The surface covered by this binder combined strands near the target's N-terminus, parts of its helices and its C-terminal tail, an area rich in glutamates and lysines. The target was a gene transfer agent family protein from Cyclobacteriaceae, possibly a single domain of it, and the binder was an antibody Fv. Every structure and every effect on binding described here came from computer prediction, and none was measured.

Target sequence: MIEYLNINGEEIPVRINRKSIILFERKFKKGLADLGSIGLEELSFLLYLGVCEGYKFLEEDNPFKKFEAFESKLDEMDLSDFLEKGAKVISDFFTKKKEK

Starting binder: VH: EVQLVQSGAEVKKPGSSVKVSCKASGYGLTYSYIHWVRQAPGQGLEWIGEILAEDGKTNYNQKFKDRATLTVDKSTSTAYMELSSLRSEDTAVYYCARSRPYSKYAGVFRIWGQGTLVTVSS VL: DIQMTQSPSSVSASVGDRVTITCKASQGIGNYLAWYQQKPGKSPKLLIYAVGNLMSGVPSRFSDSGSGTDFTLTISSLQPEDFATYFCQQIQSAPYTFGGGTKVEIK

The two are predicted to dock like this:
């Protein structure tokens, strides 16, 4: 499954899989049960892990070579827009609607 | 940037068949559903079916299942829709459109061809 | 099949007016909806999908809202280039079905 984070009309691929979650757990020492309580940095980093897997899945060059480059891209969004869309993209990987 | 360029307008007699082409430029058909949608003059939009370019797997609107055939030629990055047993009510503009597979939003038609007018008259 | 009921069928409005178009699904579709604009003689153009995802190049005066069965497209300040027909589409499941369209005419 692959989804897209919309940043002011630009569509960035995101794929959150088992590897993404394991890497997140190793960095922040938090599991899936903690996703409802994560802060802004944690949300941004989980999305970045997903972006890396998204570009890999599509076999495309990832323009965000480091997390800091992705953070700079996220700064183009209003904070409320980021929280709404970022959380939505992540939740799409845990909802029961079947992908095609 | 991907563009979808369709074959030209056609005039057909009832009972015949039509085959409309849809050529992808730019990135080609990689990671694509190609959908076919028609619009009768002054009317709304009607989904005919979809084909996954990678494996040729199809899904048809039941209304068209017995008359429509969707195919893809990967070597030319071209999708085709063939509609058989044509009737006057099949007169419409036929569009191809691209969506992204492996997504819960695979029903979103992100890029559309320019349309192909098919006129069915005696 | 999921039926999409769109209203109004047409609207006549002045430049600068707020225009609201509604779409109702025959069953719950979550946020699985898309909005298209179609100008005469042209193919449809995707504006917004999944409530709040504006496509690149779509002006910020376009917005949508809704969940479940009831959805709204809003043009906050109508411009001359917004003269077109607008369609909703459910993207929940095949067969993908469209609303009947709303023709927006500039006075």
């Amino acid at each position: 499954m692959i989804e897209y984070l919309n940043i002011n009309g630009e569509e960035i691929p995101v794929r959150i899989n088992r590897k993404s979650i394991i890497l997140f757990e190793r960095k922040f020492k938090k599991g899936l049960a903690d996703l409802g309580s994560i802060g802004l940095e944690e949300l941004s980093f989980l999305l970045y892990l997903g972006v890396c897997e998204g570009y890999k899945f599509l076999e495309e060059d990832n323009p965000f070579k480091k997390f800091e480059a992705f953070e700079s891209k996220l700064d183009e969004m209003d904070l409320s827009d980021f929280l709404e869309k970022g959380a939505k993209v992540i939740s799409d990987f845990f909802t029961k609607k079947k992908e095609k | 940037e991907v563009q979808l360029v369709q074959s030209g307008a056609e005039v057909k007699k009832p009972g015949s068949s039509v085959k409309v082409s849809c050529k992808a430029s730019g990135y080609g058909l990689t990671y694509s559903y190609i959908h076919w949608v028609r619009q009768a003059p002054g009317q709304g939009l009607e989904w005919i079916g979809e084909i996954l370019a990678e494996d040729g797997k199809t899904n048809y609107n039941q209304k068209f299942k017995d008359r429509a055939t969707l195919t893809v030629d990967k070597s030319t990055s071209t999708a085709y829709m063939e509609l058989s047993s044509l009737r006057s009510e099949d007169t419409a503009v036929y569009y191809c459109a691209r969506s992204r597979p492996y997504s819960k939003y695979a029903g979103v038609f992100r890029i559309w061809g320019q349309g192909t007018l098919v006129t069915v008259s005696s | 099949d999921i039926q999409m009921t769109q209203s109004p069928s047409s609207v006549s409005a002045s430049v600068g007016d707020r225009v609201t178009i509604t779409c109702k699904a025959s069953q719950g579709i979550g946020n699985y909806l898309a909005w298209y604009q179609q100008k005469p003689g042209k193919s449809p153009k995707l504006l917004i999908y999944a409530v709040g995802n504006l496509m690149s190049g779509v002006p910020s005066r376009f917005s949508d809202s809704g969940s479940g069965t009831d959805f709204t497209l809003t043009i906050s300040s109508l411009q001359p280039e917004d003269f077109a027909t607008y369609f909703c589409q459910q993207i929940q499941s095949a067969p993908y079905t469209f609303g009947g369209g709303t023709k927006v005419e500039i006075k």

Numbering runs sequentially along each chain. Binder residues are marked heavy or light, and unmarked residues belong to the target. Each round applied one or more swaps to the working design, the best so far, initially the starting binder.

## Round 1: heavy K104G

Heavy K104, in CDR-H3, lay against target M1, D92 and K97 and hydrogen-bonded with E3, D92, T95 and K97. The heavy K104G variant was compared with the working design, and its predicted binding was judged about equivalent.

The binder adopted a different pose, with the glycine backbone bonding to target E11. The new arrangement may have offset the lost lysine contacts, so the tie did not show that the lysine was idle. The swap was not kept.

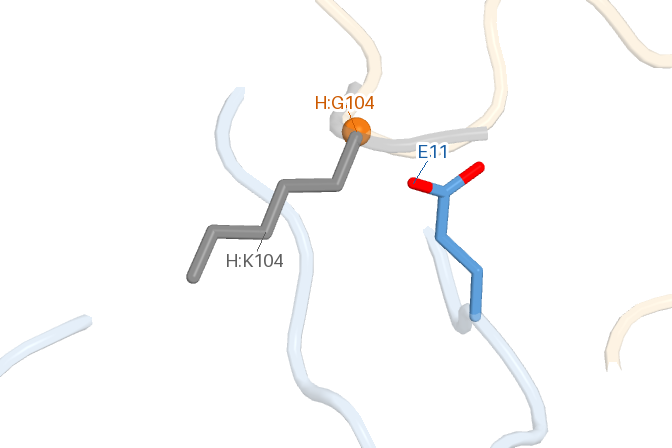
Heavy K104G near target E11, with the old binder laid onto the new pose; the old side chain is gray, the new one orange and target residues blue. These views use one predicted model apiece and draw its polar contacts as dashes; some don't hold up in repeat predictions, and the text doesn't count them.

## Round 2: heavy S103G

Heavy S103, next door in CDR-H3, made a hydrogen bond to target E3. Computationally, the binder carrying heavy S103G bound far less favorably than the working design.

No reliable pose emerged. Glycine removes the hydroxyl and loosens the backbone, and either change could have unsettled the loop. Serine stayed.

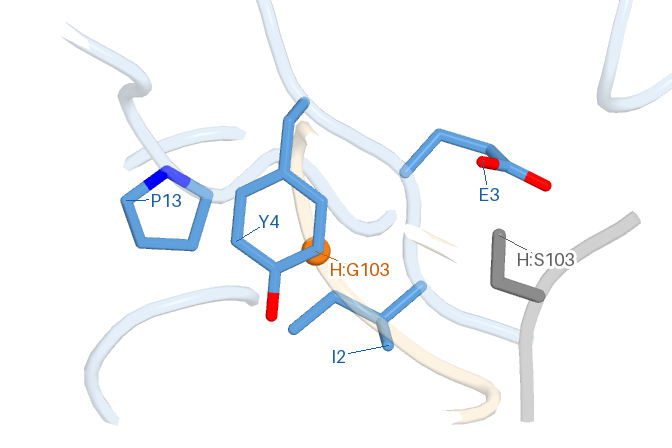
Heavy S103G laid onto the earlier design's pose, with target I2, E3, Y4 and P13.

## Round 3: heavy S103E

Heavy S103E replaced the same serine, the partner of target E3, with a longer, acidic residue. The prediction was a poorer binder than the working design.

In an altered pose, the glutamate rested against target Y4 and E11, close to the negative charge of E11. An acid probably suited this already acidic patch badly, and the swap was dropped.

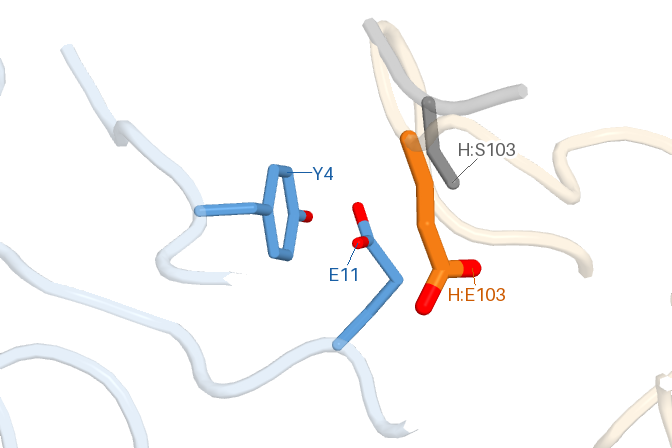
Heavy S103E with target Y4 and E11, the old binder laid onto the new pose.

## Round 4: heavy P101A/K104P

Heavy P101 only grazed target I2 and K100, whereas heavy K104 engaged M1, E3, D92 and the tail. Following heavy P101A/K104P, modelled binding was essentially unaltered.

The pose changed: the alanine backbone bonded to target Y4, and the new proline just brushed E11. This round alone could not separate two neutral swaps from two opposing ones. The starting binder remained the working design.

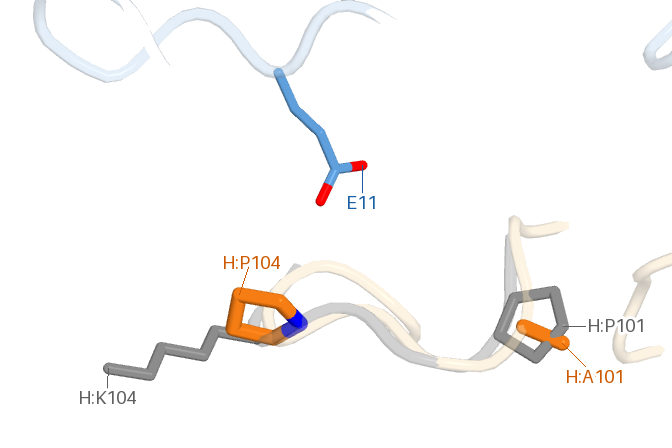
Heavy P101A/K104P with target E11, the old binder laid onto the new pose.

## Round 5: heavy R100L

Heavy R100, in CDR-H3, leaned on the target strand residue Y4. When heavy R100L was introduced, predicted binding was greatly weakened.

The variant could not be placed with confidence and was set aside. Leucine offers hydrophobic surface but lacks arginine's reach and positive charge, which plausibly mattered beside the acidic strands.

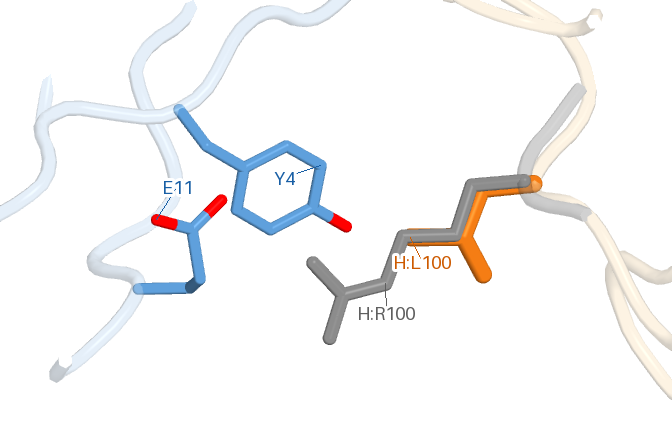
Heavy R100L with target Y4 and E11.

## Round 6: heavy Y105R/light Y32K

Heavy Y105 sat against target E3 and D92 and hydrogen-bonded to K88 and D92, while light Y32, in CDR-L1, lay against K97. The heavy Y105R/light Y32K variant was assessed against the working design, and its predicted binding was judged far worse.

There was no dependable pose to inspect. Losing aromatic surface and adding positive charge near target lysines may both have hurt, but neither swap could be singled out. Both tyrosines stayed.

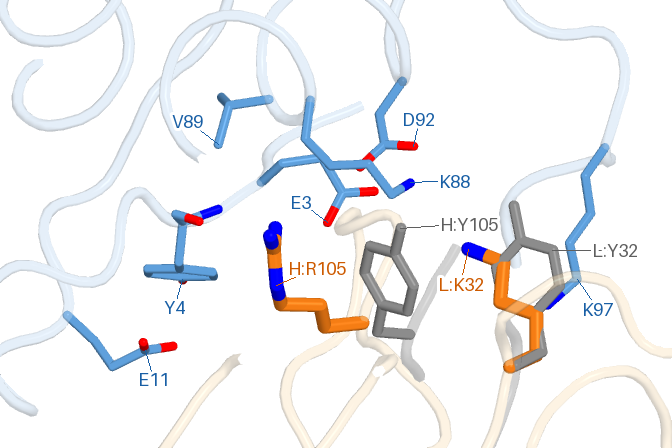
Heavy Y105R/light Y32K laid onto the earlier design's pose, with target E3, Y4, E11, K88, V89, D92 and K97.

## Round 7: heavy R110D/light Y49S

Both original residues held target E11, heavy R110 through a salt bridge and the framework residue light Y49 through packing and a hydrogen bond. Computationally, the binder carrying heavy R110D/light Y49S compared very unfavorably with the working design.

Its placement was uncertain. Aspartate would be expected to repel E11 and serine to fall short of it, although their separate costs were unknown. Neither was kept.

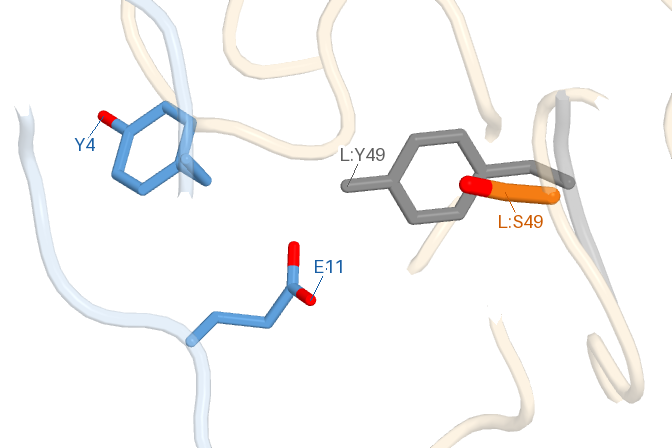
Light Y49S laid onto the earlier design's pose, with target Y4 and E11.

## Round 8: heavy P101A

Heavy P101A, now alone, replaced the CDR-H3 proline that skimmed target I2 and K100. The prediction was a better binder, and it became the working design.

The alanine itself made only a glancing contact with I2. Elsewhere, heavy Y31 gained packing against target F57, and light Q92 bonded to the backbone of K98, while heavy Y33, heavy E50 and heavy Y102 lost their contacts with K100. Removing proline's backbone constraint probably let the interface settle differently. In hindsight, heavy K104P appeared to have cancelled this benefit in round 4.

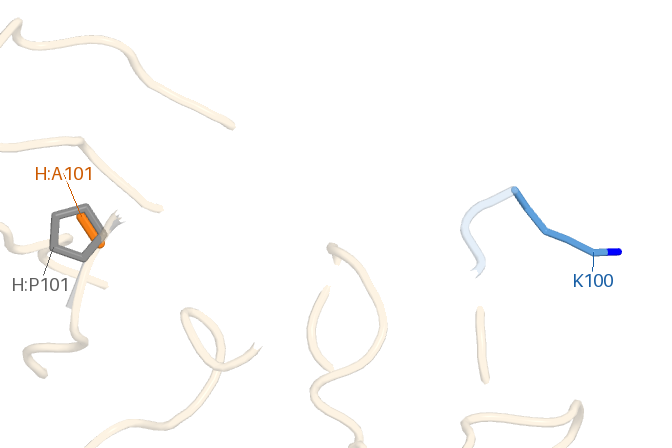
Heavy P101A with target K100.

## Round 9: heavy A101F/S103M

Heavy A101 scarcely reached target I2, and heavy S103 still bonded to E3. Following heavy A101F/S103M, predicted binding was sharply reduced.

No trustworthy pose was obtained. The large hydrophobic side chains may have crowded the target's N-terminus, and methionine lacked the serine hydroxyl. The pair was discarded without either swap being isolated.

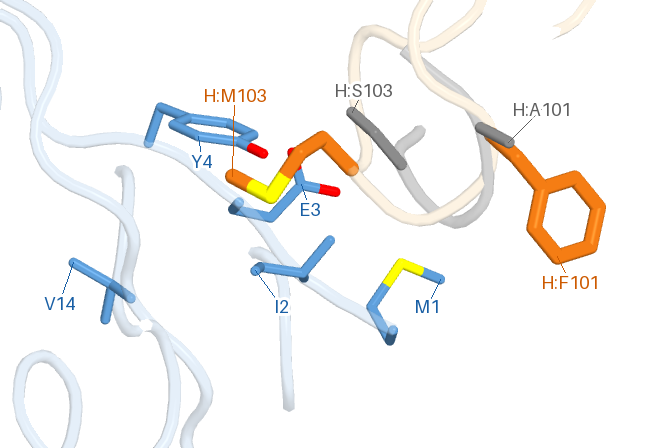
Heavy A101F/S103M laid onto the earlier design's pose, with target M1, I2, E3, Y4 and V14.

## Round 10: heavy S103R

Heavy S103R put a positive charge in place of the serine bonded to target E3. When it was introduced into the working design, computed binding was severely weakened.

The binder found no convincing placement, and serine was retained. Since glycine, glutamate and arginine all fared worse, the position seemed to need a small hydrogen-bonding side chain more than a complementary charge.

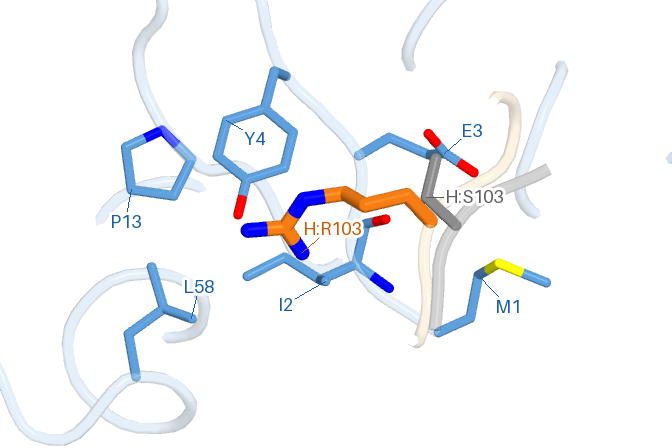
Heavy S103R laid onto the earlier design's pose, with target M1, I2, E3, Y4, P13 and L58.

## Round 11: heavy Y31H/K104P

Heavy Y31, in CDR-H1, covered target F57 and L58 and bonded to the F57 backbone; heavy K104 linked the N-terminus with D92 and the tail. The heavy Y31H/K104P variant was weighed against the working design, and its predicted binding was judged much worse.

In a different pose, histidine contacted only F57 and proline hardly met E11. Both positions lost contacts, so both swaps may have contributed. Neither was carried forward.

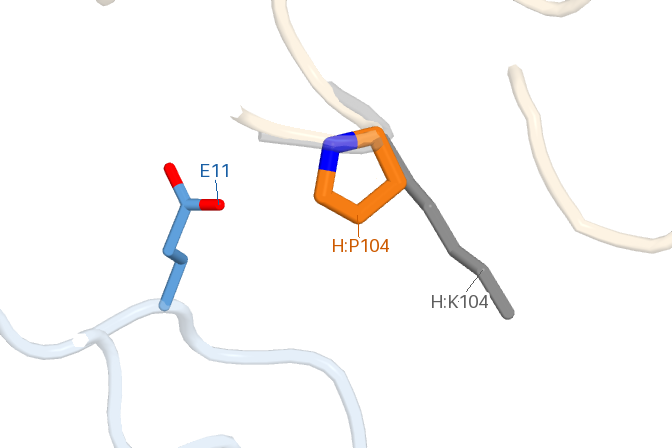
Heavy K104P with target E11, the old binder laid onto the new pose.

## Round 12: heavy R100I/light Y32Q

In the working design, heavy R100 lay against target Y4 and formed a salt bridge with E11, while light Y32 flanked K97. Computationally, the binder carrying heavy R100I/light Y32Q bound far less favorably.

Its pose was unresolved, and it was rejected. The result echoed round 5, where another hydrophobic residue replaced this arginine, but the share due to light Y32Q remained unknown.

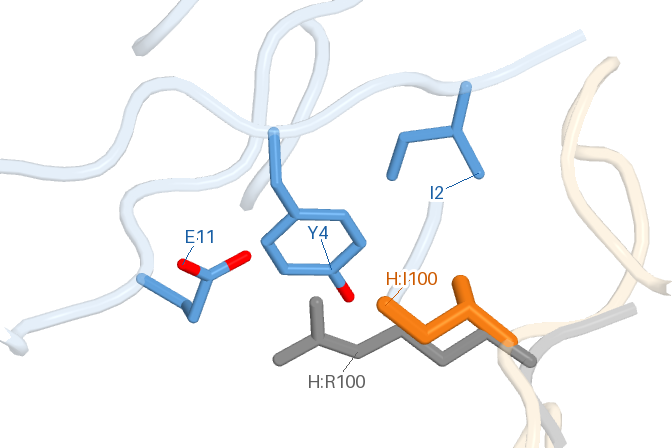
Heavy R100I with target I2, Y4 and E11.

## Round 13: heavy Y31T

Heavy Y31T shortened the residue that covered target F57 and L58 and bonded to the F57 backbone. The prediction was a much poorer binder than the working design.

The pose shifted, leaving threonine in marginal contact with F57 and L58 and without the hydrogen bond. Tyrosine, which stayed, probably supplied a combination of ring surface and reach that neither threonine nor histidine could match.

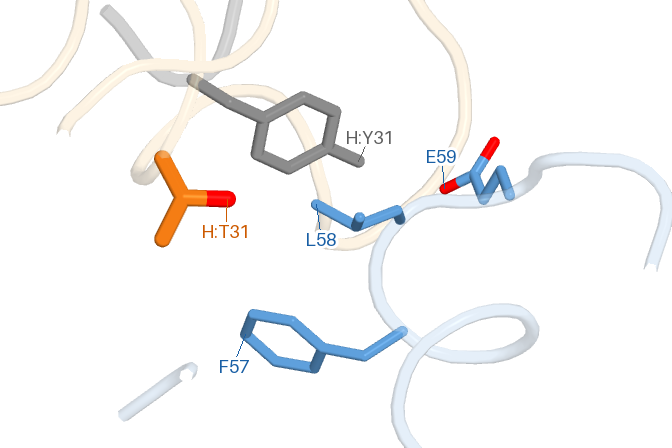
Heavy Y31T with target F57, L58 and E59.

## Round 14: light I91Q

Light I91, in CDR-L3, hydrogen-bonded to target K97 through its backbone. Following light I91Q, modelled binding was reduced.

Glutamine kept that bond, so the contacts did not explain the loss. Isoleucine may have supported the binder's own loop packing, and it was retained.

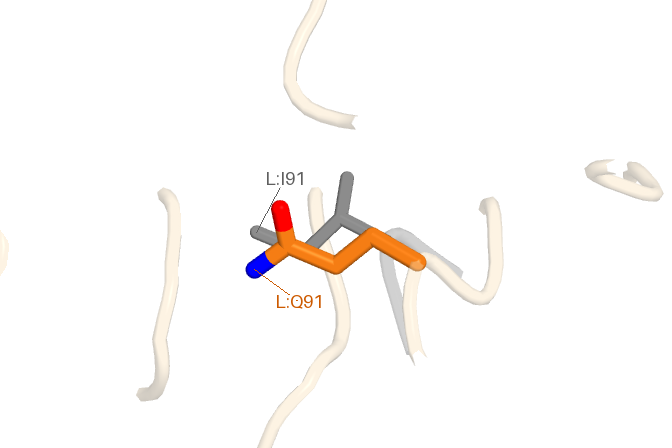
Light I91Q, with no target residue close enough to be drawn.

## Round 15: heavy A106S/light N31Q

Heavy A106 had no persistent target contact in the working design, and light N31, in CDR-L1, only just reached target K88. When heavy A106S/light N31Q was introduced, predicted binding was improved, and both swaps were kept.

Light Q31 now hydrogen-bonded to K88, as did the backbone of light A50, and heavy K104 gained a salt bridge with D92. Heavy S106 still made no lasting contact. Glutamine's extra length was a plausible cause, but an indirect effect of the serine could not be excluded.

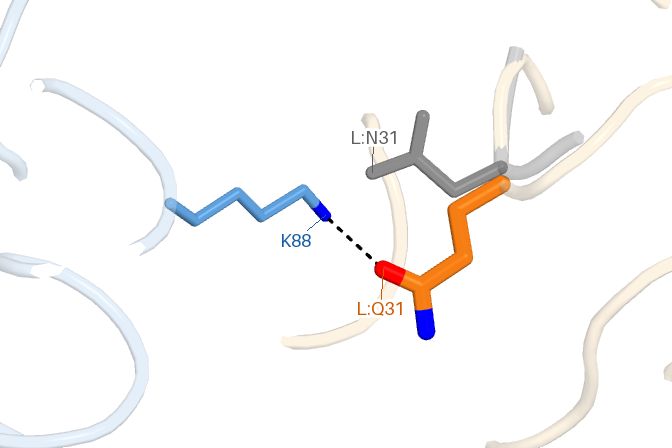
Light N31Q with target K88.

## The resulting design

The best design overall carried heavy P101A/A106S and light N31Q. Its predicted binding was far better than that of the start, with an interface modelled at moderate confidence.

Final binder: VH: EVQLVQSGAEVKKPGSSVKVSCKASGYGLTYSYIHWVRQAPGQGLEWIGEILAEDGKTNYNQKFKDRATLTVDKSTSTAYMELSSLRSEDTAVYYCARSRAYSKYSGVFRIWGQGTLVTVSS VL: DIQMTQSPSSVSASVGDRVTITCKASQGIGQYLAWYQQKPGKSPKLLIYAVGNLMSGVPSRFSDSGSGTDFTLTISSLQPEDFATYFCQQIQSAPYTFGGGTKVEIK

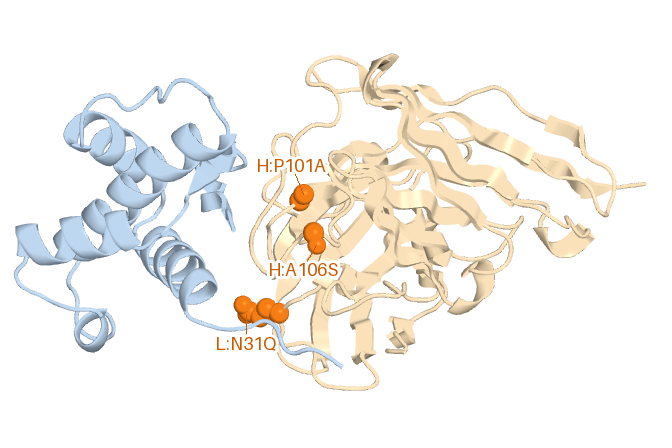
The whole final complex, with the target pale blue, the binder pale orange and side chains that differ from the start as orange spheres.

The predictions favored an interface centered on CDR-H3. At the target's acidic strands, they preferred a small hydroxyl at heavy 103 for E3 and arginine at heavy 100 for Y4 and E11. At F57 and L58, they preferred tyrosine at heavy 31. Alanine did better than proline at heavy 101, and isoleucine better than glutamine at light 91. Heavy K104 tied in D92 and the tail, although glycine there gave comparable predicted binding in another pose.

Evidence from paired swaps was less direct. It supported heavy R110 and light Y49 around E11, tyrosines at heavy 105 and light 32 against D92 and K97, and a glutamine at light 31 reaching K88, accompanied by serine at heavy 106. The predictions argued against acids near E3 and E11, bulk or glycine at heavy 103, aliphatic replacements for heavy R100, and giving up the tyrosines tested at the interface.